Substitutions in a nanobody against a Bacillota single-strand binding protein

The starting design is a nanobody (VHH) that finds no reliable placement on its target, a single-strand binding protein family member from Bacillota, or possibly one domain of it. All structures and binding outcomes here are computational estimates, and none has been measured.

Target sequence: MEGMNNVVELCGSIADKPRFSHMGGSESYFSFPLDIERLSGFVDTVNIIVRQEMLEKLEIEDSQHIAVTGELRSFNNKRGDGSRLVISVFAKELYFTDDEDKNLVRLTGAICKKPNLRKTPMGRQICDIMLAVNRRYGRSDYLPCIAWGRLAEGAAELAVGDTISLEGRIQSRKYIKNENGAATERTAFEVSIVTLLP

Starting nanobody: EVQLVESGGGLVQTGDSLRLSCAASGSTFNIAVMAWFRQAPGKQRELVARVVNDDTARYADFAKVRFTISRDTAKQTVYLQMSSLRPEDTAVYYCAVRKRGKMYWGQGTQVTVSS

Predicted complex (target, then binder):
């Protein structure tokens, strides 16, 4: 059952060449953006983290179409600006494919903040959920999730400490951050919930 | 099923600007990504820039400062504004679109930057 609480399955197109990201132990990790098309034609761009060994086996180039399986991870980005939570997919497998674009996340975790039920300016109900998903050795990922409409009403009834399972997709949104009088465009990531599971 | 026609290439001098355009026709609904690539003689084709439906753009490192990509969704046309051109920008520039995972390519337009 290990690894069943955090499953990501993506299919999309590489939007830029991989670049060095960080070291983890003795391993080098690279990151690249993956464009994932919605049926509407809109694109979510998701950050993929991958071990150098996996990249070398595949010889990844810009604009190639790939499938990725892995885990959704979060980490605090406190360097330089105050952006708090960065969401990335840690790849466990990737390969070239002709398959249609796919964006599937399955998570099981604990509600770690009181759900925040609110309305958009257009009057649609949404509920913000912060989900703590455990990793090995006592570490957790804190993953922002959004529920819409009737799901938002159900999500708002959840309590801190409740364990839930969900399916959804990773979505990105742009926002503007002001730093010392300079406006900078940033991208935030969240899980858009499709199904809450008992 | 998507046809792409580039225009705007030509011979220019170092320091000049040039605007490329590419019109898409055929089955153009749900085009998610429009892009420009280039290929210099003896080199592999490389991404210059791409833009998605919400006008979010990404650029190759060499293009970030000097080039601007934009699209007109109503006309299904993508543009590349190139400024401060250098001899190393000499290449065939290709328009490309990605639709439902497939790439469609134009025939290319030559850009030549003289010293």
């Amino acid at each position: 059952m290990e690894g069943m609480n955090n499953v990501v399955e993506l299919c999309g197109s590489i939007a830029d060449k991989p670049r060095f990201s960080h070291m983890g132990g003795s391993e080098s990790y690279f990151s690249f953006p993956l464009d994932i098309e919605r049926l509407s034609g809109f694109v979510d761009t998701v950050n993929i983290i991958v071990r150098q060994e996996m990249l070398e086996k595949l010889e990844i180039e810009d604009s190639q179409h790939i499938a990725v399986t892995g885990e959704l991870r979060s980490f605090n980005n406190k360097r330089g600006d105050g952006s708090r939570l960065v969401i990335s997919v840690f790849a466990k497998e990737l390969y070239f494919t002709d398959d249609e674009d796919k964006n599937l996340v399955r998570l099981t975790g604990a509600i770690c903040k009181k759900p925040n039920l609110r309305k958009t300016p257009m009057g649609r109900q949404i509920c913000d959920i912060m989900l703590a998903v455990n990793r090995r050795y006592g570490r957790s990922d804190y993953l922002p999730c959004i529920a819409w409409g009737r799901l938002a009403e159900g999500a708002a009834e959840l309590a801190v400490g409740d364990t839930i399972s969900l399916e959804g997709r990773i979505q990105s949104r742009k926002y503007i951050k002001n730093e010392n009088g300079a406006a900078t465009e940033r991208t935030a990531f969240e899980v858009s919930i499709v199904t809450l599971l008992p | 099923e998507v046809q792409l026609v580039e225009s705007g290439g030509g011979l220019v001098q170092t320091g000049d600007s040039l605007r490329l355009s590419c019109a898409a026709s055929g089955s153009t609904f749900n085009i998610a990504v429009m892009a420009w690539f280039r290929q210099a003689p003896g080199k592999q084709r490389e991404l210059v820039a791409r833009v998605v439906n919400d006008d979010t753009a990404r650029y190759a490192d060499f293009a970030k400062v000097r080039f601007t990509i934009s699209r007109d969704t109503a006309k299904q046309t993508v543009y590349l504004q190139m400024s401060s051109l250098r001899p190393e920008d000499t290449a065939v520039y290709y328009c490309a679109v990605r639709k439902r995972g497939k790439m469609y390519w134009g025939q290319g337009t030559q850009v030549t930057v003289s010293s």

Numbering runs sequentially along each chain and follows no antibody scheme. Residues belong to the nanobody unless marked as the target's. Each round modifies the parent, the best design so far, and is compared with it.

Round 1 makes Gly101Tyr in CDR3, where the glycine has no dependable contacts. The variant is inferior by the score and is dropped. Its placement is still uncertain, so no contact explains the loss.

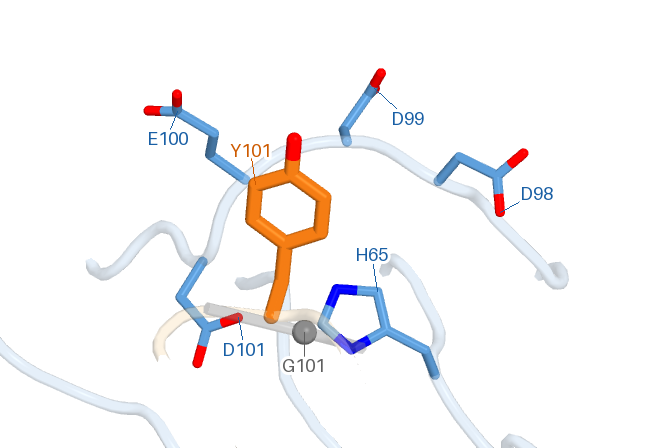
Gly101Tyr with target His65 and Asp98 to Asp101, the old residue in gray, the new in orange and the target's in blue. In every panel, a dashed line is a polar contact in that particular model; the discussion ignores those that don't recur across predictions.

Round 2 reverses a CDR3 charge with Lys99Asp, at a lysine with no established partner. Predicted binding is weaker, and the lysine stays. The nanobody remains unsettled, leaving the cause open.

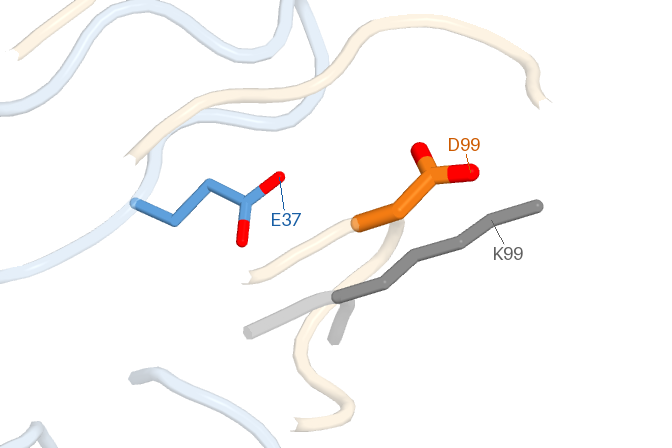
Lys99Asp with target Glu37.

In round 3, Thr56Trp enlarges a CDR2 residue whose contacts are likewise unknown. The substitution is predicted to be deleterious and is discarded. No trustworthy pose emerges to show why.

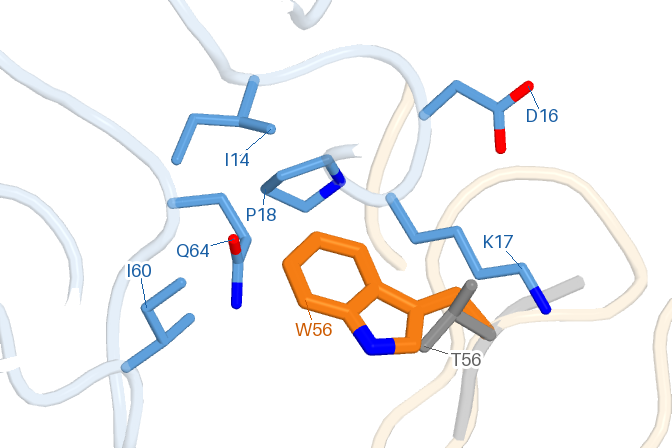
Thr56Trp, with the old binder laid onto the new pose, near target Ile14, Asp16, Lys17 and Pro18.

Round 4 tries Ala32Leu in CDR1, where the alanine has no assignable neighbour. The result is inferior by the score, so alanine remains. The extra hydrophobic bulk leaves the placement unresolved.

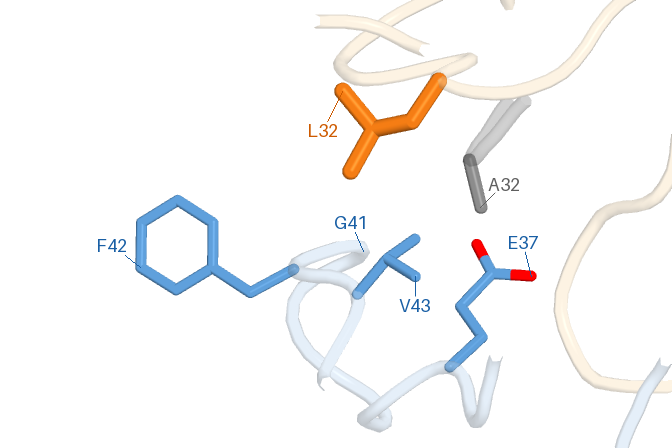
Ala32Leu with target Glu37, Gly41, Phe42 and Val43.

Round 5 makes Asn53His in CDR2, again without firm contacts for the old residue. The modelled interface improves, and this becomes the parent. The nanobody now has a well-defined pose, with His53 resting against target Phe42 and Val43 and hydrogen bonding to the latter's backbone. Histidine probably suits this strand because one small ring offers both a flat packing face and a polar nitrogen.

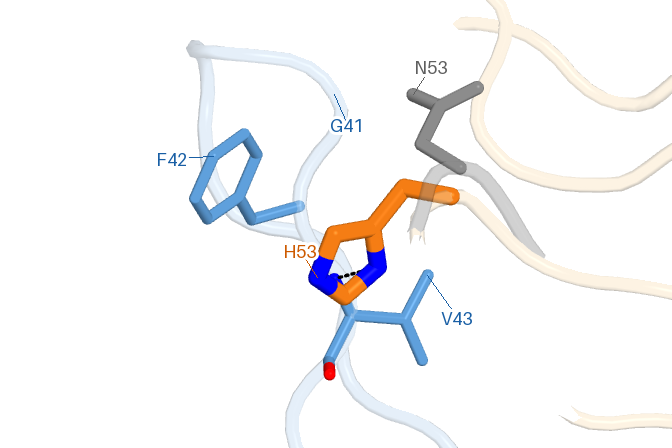
Asn53His with target Gly41, Phe42 and Val43.

Round 6, His53Trp, enlarges the ring that lies on target Phe42 and Val43. Predicted binding is much weaker, and histidine is retained. The defined pose disappears, perhaps because an indole cannot fit while preserving the backbone hydrogen bond.

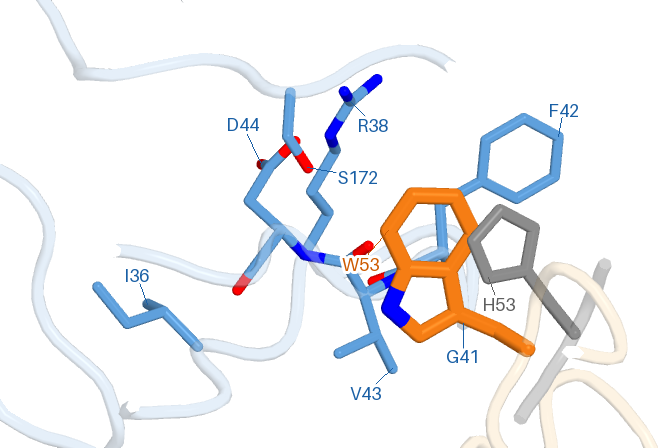
His53Trp laid onto the parent's pose, with target Ile36, Arg38 and Gly41 to Asp44.

Round 7 tests Asn30Trp in CDR1. The asparagine hydrogen bonds to the backbone of target Leu39 and leans on target Ser40. The modelled interface deteriorates, and the parent stands. The variant cannot be placed reliably, suggesting that this target loop prefers a small polar partner.

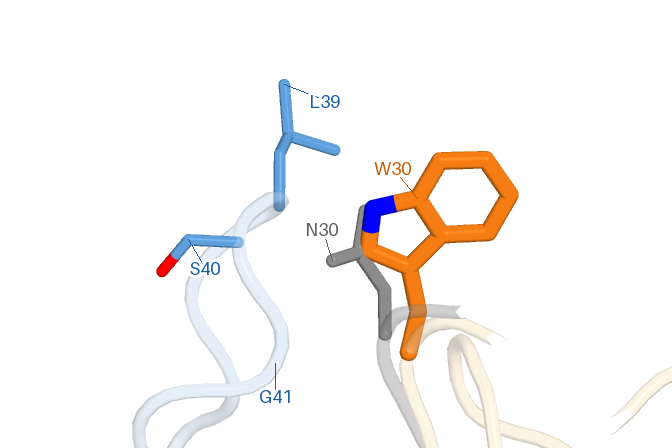
Asn30Trp with target Leu39, Ser40 and Gly41.

In round 8, Arg50Glu replaces a CDR2 arginine that forms a salt bridge with target Asp35, lies against target Ala15 and hydrogen bonds to its backbone. The variant is far inferior by the score and is rejected. No dependable pose survives, plausibly because these bonds are lost and two acids would face each other.

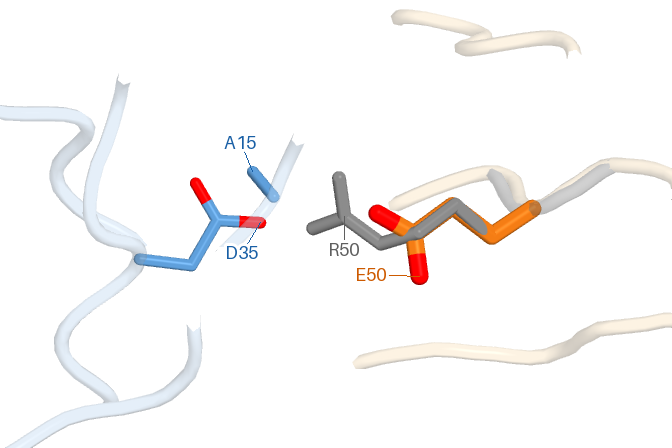
Arg50Glu laid onto the parent's pose, with target Ala15 and Asp35.

Round 9 makes Arg100Ser in CDR3, where the arginine's backbone hydrogen bonds to target Glu37. The change is predicted to be neutral and is not adopted. Serine only grazes that glutamate, so the long charged side chain appears to contribute little here.

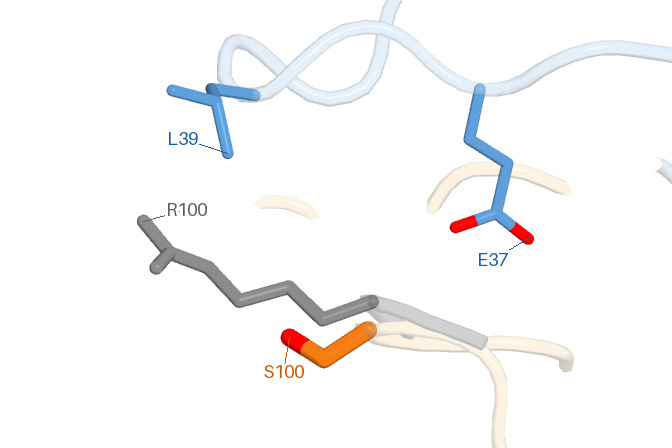
Arg100Ser with target Glu37 and Leu39.

Round 10, Arg50Lys, exchanges the partner of target Asp35 and Ala15 for another cation. Predicted binding is weaker, so arginine stays. The placement becomes uncertain again. Charge alone seems insufficient, probably because lysine lacks the guanidinium group's spread of hydrogen bond donors.

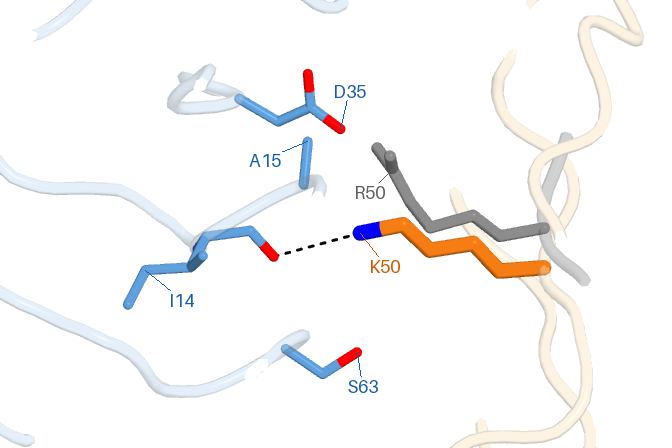
Arg50Lys with target Ile14, Ala15, Asp35 and Ser63.

Round 11 repeats Gly101Tyr, now with the glycine's backbone hydrogen bonded to target Glu37. The variant is superior by the score and becomes the parent. Tyrosine keeps that bond and lies against target Glu37, Leu39, Glu100 and Asp101, although Arg98 loses a hydrogen bond to target Ser13. The contrast with round 1 suggests that the added contacts help only once His53 has settled the pose.

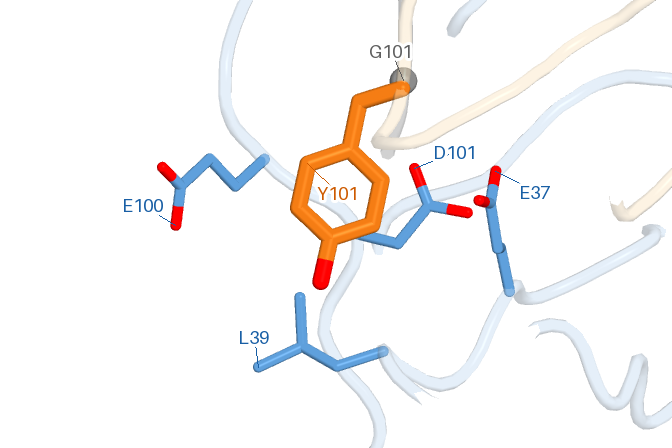
Gly101Tyr with target Glu37, Leu39, Glu100 and Asp101.

In round 12, Val33Ile extends a CDR1 side chain that just brushes target Val43. The substitution is predicted to be beneficial and is carried forward. Isoleucine makes only glancing contact with target Ser13, Glu37 and Val43, but Arg50 gains a hydrogen bond to target Ser13 and Thr56 meets target Lys174. The benefit may be indirect, through a small shift in how the nanobody sits.

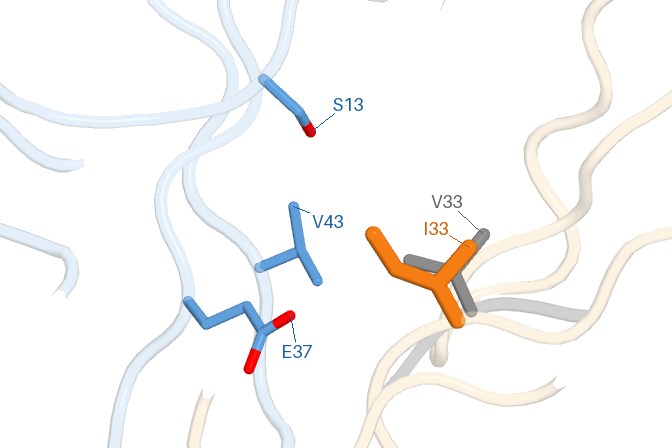
Val33Ile with target Ser13, Glu37 and Val43.

Round 13 tries Arg58Tyr in CDR2, where arginine rests on target Ala15 and Pro33. The modelled interface deteriorates, and the parent is kept. Tyrosine merely skims target Thr45. Arg50 trades its hydrogen bonds to target Ser13 and the Ile14 backbone for one to the target's Ala15 backbone, and Asp54 loses its packing against target Lys174. Ile33 presses closer to target Asp35 and Val43, apparently without making up for the losses.

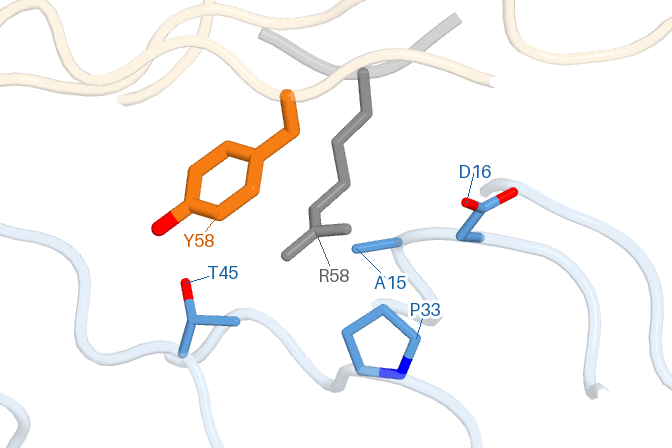
Arg58Tyr with target Ala15, Asp16, Pro33 and Thr45.

Round 14 combines Asp55Gly in CDR2 with Tyr101Ser in CDR3. The aspartate has no persistent partner, while the tyrosine covers target Glu37, Leu39, Glu100 and Asp101. Predicted binding is stronger, and both enter the parent. Gly55 also lacks a lasting contact. Ser101 keeps the backbone bond to target Glu37, touches target Glu100, and hydrogen bonds to both the backbone and side chain of target Asp101. Arg98 loses its salt bridge to that aspartate, and Asp54 its packing against target Lys174. A short hydroxyl side chain may suit this acidic loop, but neither substitution can be credited separately.

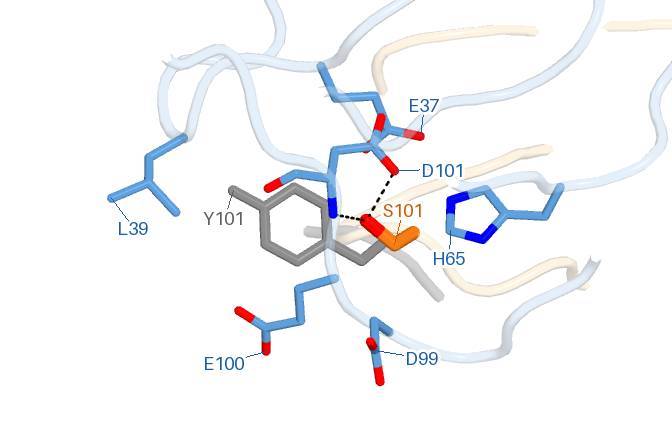
Tyr101Ser with target Glu37, Leu39, His65 and Asp99 to Asp101.

Round 15 makes Arg50Phe. On the target, the arginine now hydrogen bonds to Ser13, Ser63 and the Ile14 backbone, touches Ala15 and pairs with Asp35. The substitution is predicted to be strongly deleterious and is dropped. The nanobody loses its defined placement, presumably because a nonpolar ring satisfies none of those polar partners.

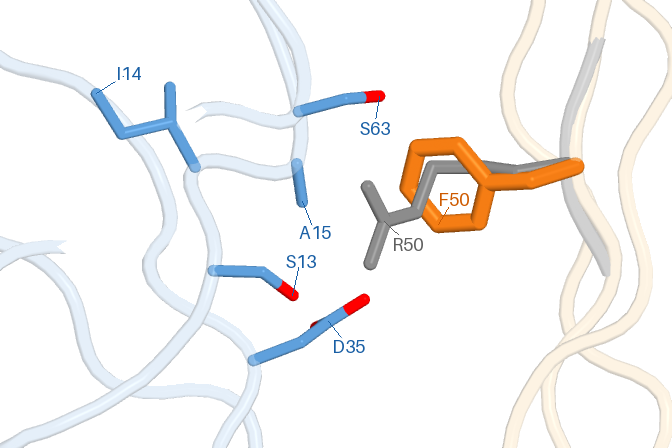
Arg50Phe laid onto the parent's pose, with target Ser13, Ile14, Ala15, Asp35 and Ser63.

In round 16, His53Leu puts an aliphatic side chain where histidine meets target Phe42 and Val43. The modelled interface deteriorates sharply, so histidine remains. Leucine contacts target Gly41 and Phe42 but loses both the packing and the backbone bond at target Val43, while Ile33 gains packing against target Asp35. Hydrophobic contact alone seems unable to replace the polar ring.

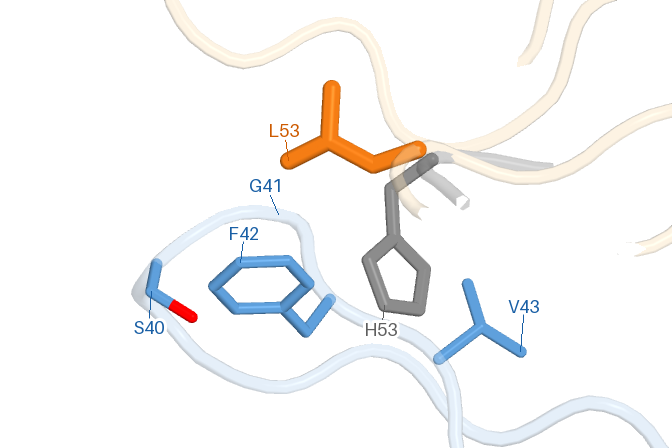
His53Leu with target Ser40, Gly41, Phe42 and Val43.

Round 17, Arg50Tyr, returns to the arginine engaged with target Ser13, Ile14, Ala15, Asp35 and Ser63. Predicted binding is far weaker, and the parent stands. Tyrosine manages only a hydrogen bond to target Asp35. Arg58 leaves target Pro33 to bond with target Asp35 and Thr45, Lys64 gains a salt bridge to target Asp16, and Asp61 loses one to target Arg19. This rearrangement apparently cannot replace the arginine's network.

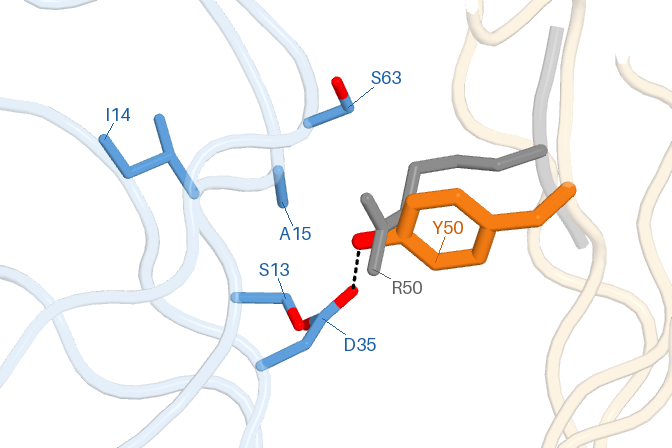
Arg50Tyr with target Ser13, Ile14, Ala15, Asp35 and Ser63.

Round 18 tests Ile33Leu, at an isoleucine now in light contact with target Ser13, Asp35 and Val43. The variant is far inferior by the score and is set aside. Leucine holds no consistent contact, Ala32 parts from target Gly41, and Arg50 loses its bond to target Ser13, although Arg98 regains its salt bridge to target Asp101. The direct contacts hardly explain so large a loss. Beta branching, shared by valine and isoleucine, may help position the neighbouring residues.

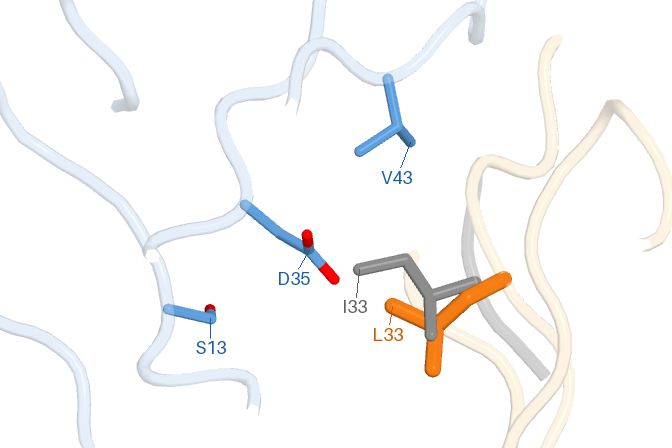
Ile33Leu with target Ser13, Asp35 and Val43.

The best design overall comes from round 14 and carries Val33Ile, Asn53His, Asp55Gly and Gly101Ser. It is far superior to the start by the score, and its interface is predicted with confidence.

Final nanobody: EVQLVESGGGLVQTGDSLRLSCAASGSTFNIAIMAWFRQAPGKQRELVARVVHDGTARYADFAKVRFTISRDTAKQTVYLQMSSLRPEDTAVYYCAVRKRSKMYWGQGTQVTVSS

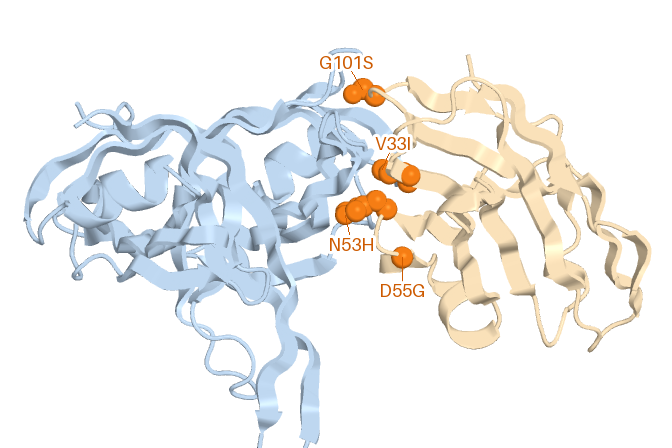
The whole final complex, with the target pale blue, the nanobody pale orange and side chains that differ from the start as orange spheres.

The predictions favor a binder anchored by CDR2. Position 50 calls for arginine, linking target Asp35 with nearby serines and backbone, and position 53 for histidine, combining packing with a backbone hydrogen bond along target Phe42 and Val43. In support, they favor isoleucine at 33, asparagine at 30 and arginine at 58. Serine at 101, tested only alongside Gly55, engages the target's acidic loop, while position 100 tolerates either arginine or serine. Salt bridges from Asp54 to target Lys174 and from framework Asp61 to target Lys17 and Arg19 appear in the model, though their worth is untested. The predictions argue against acidic or aromatic residues, or even lysine, at 50, tryptophan or leucine at 53, leucine at 33, tryptophan at 30 and tyrosine at 58.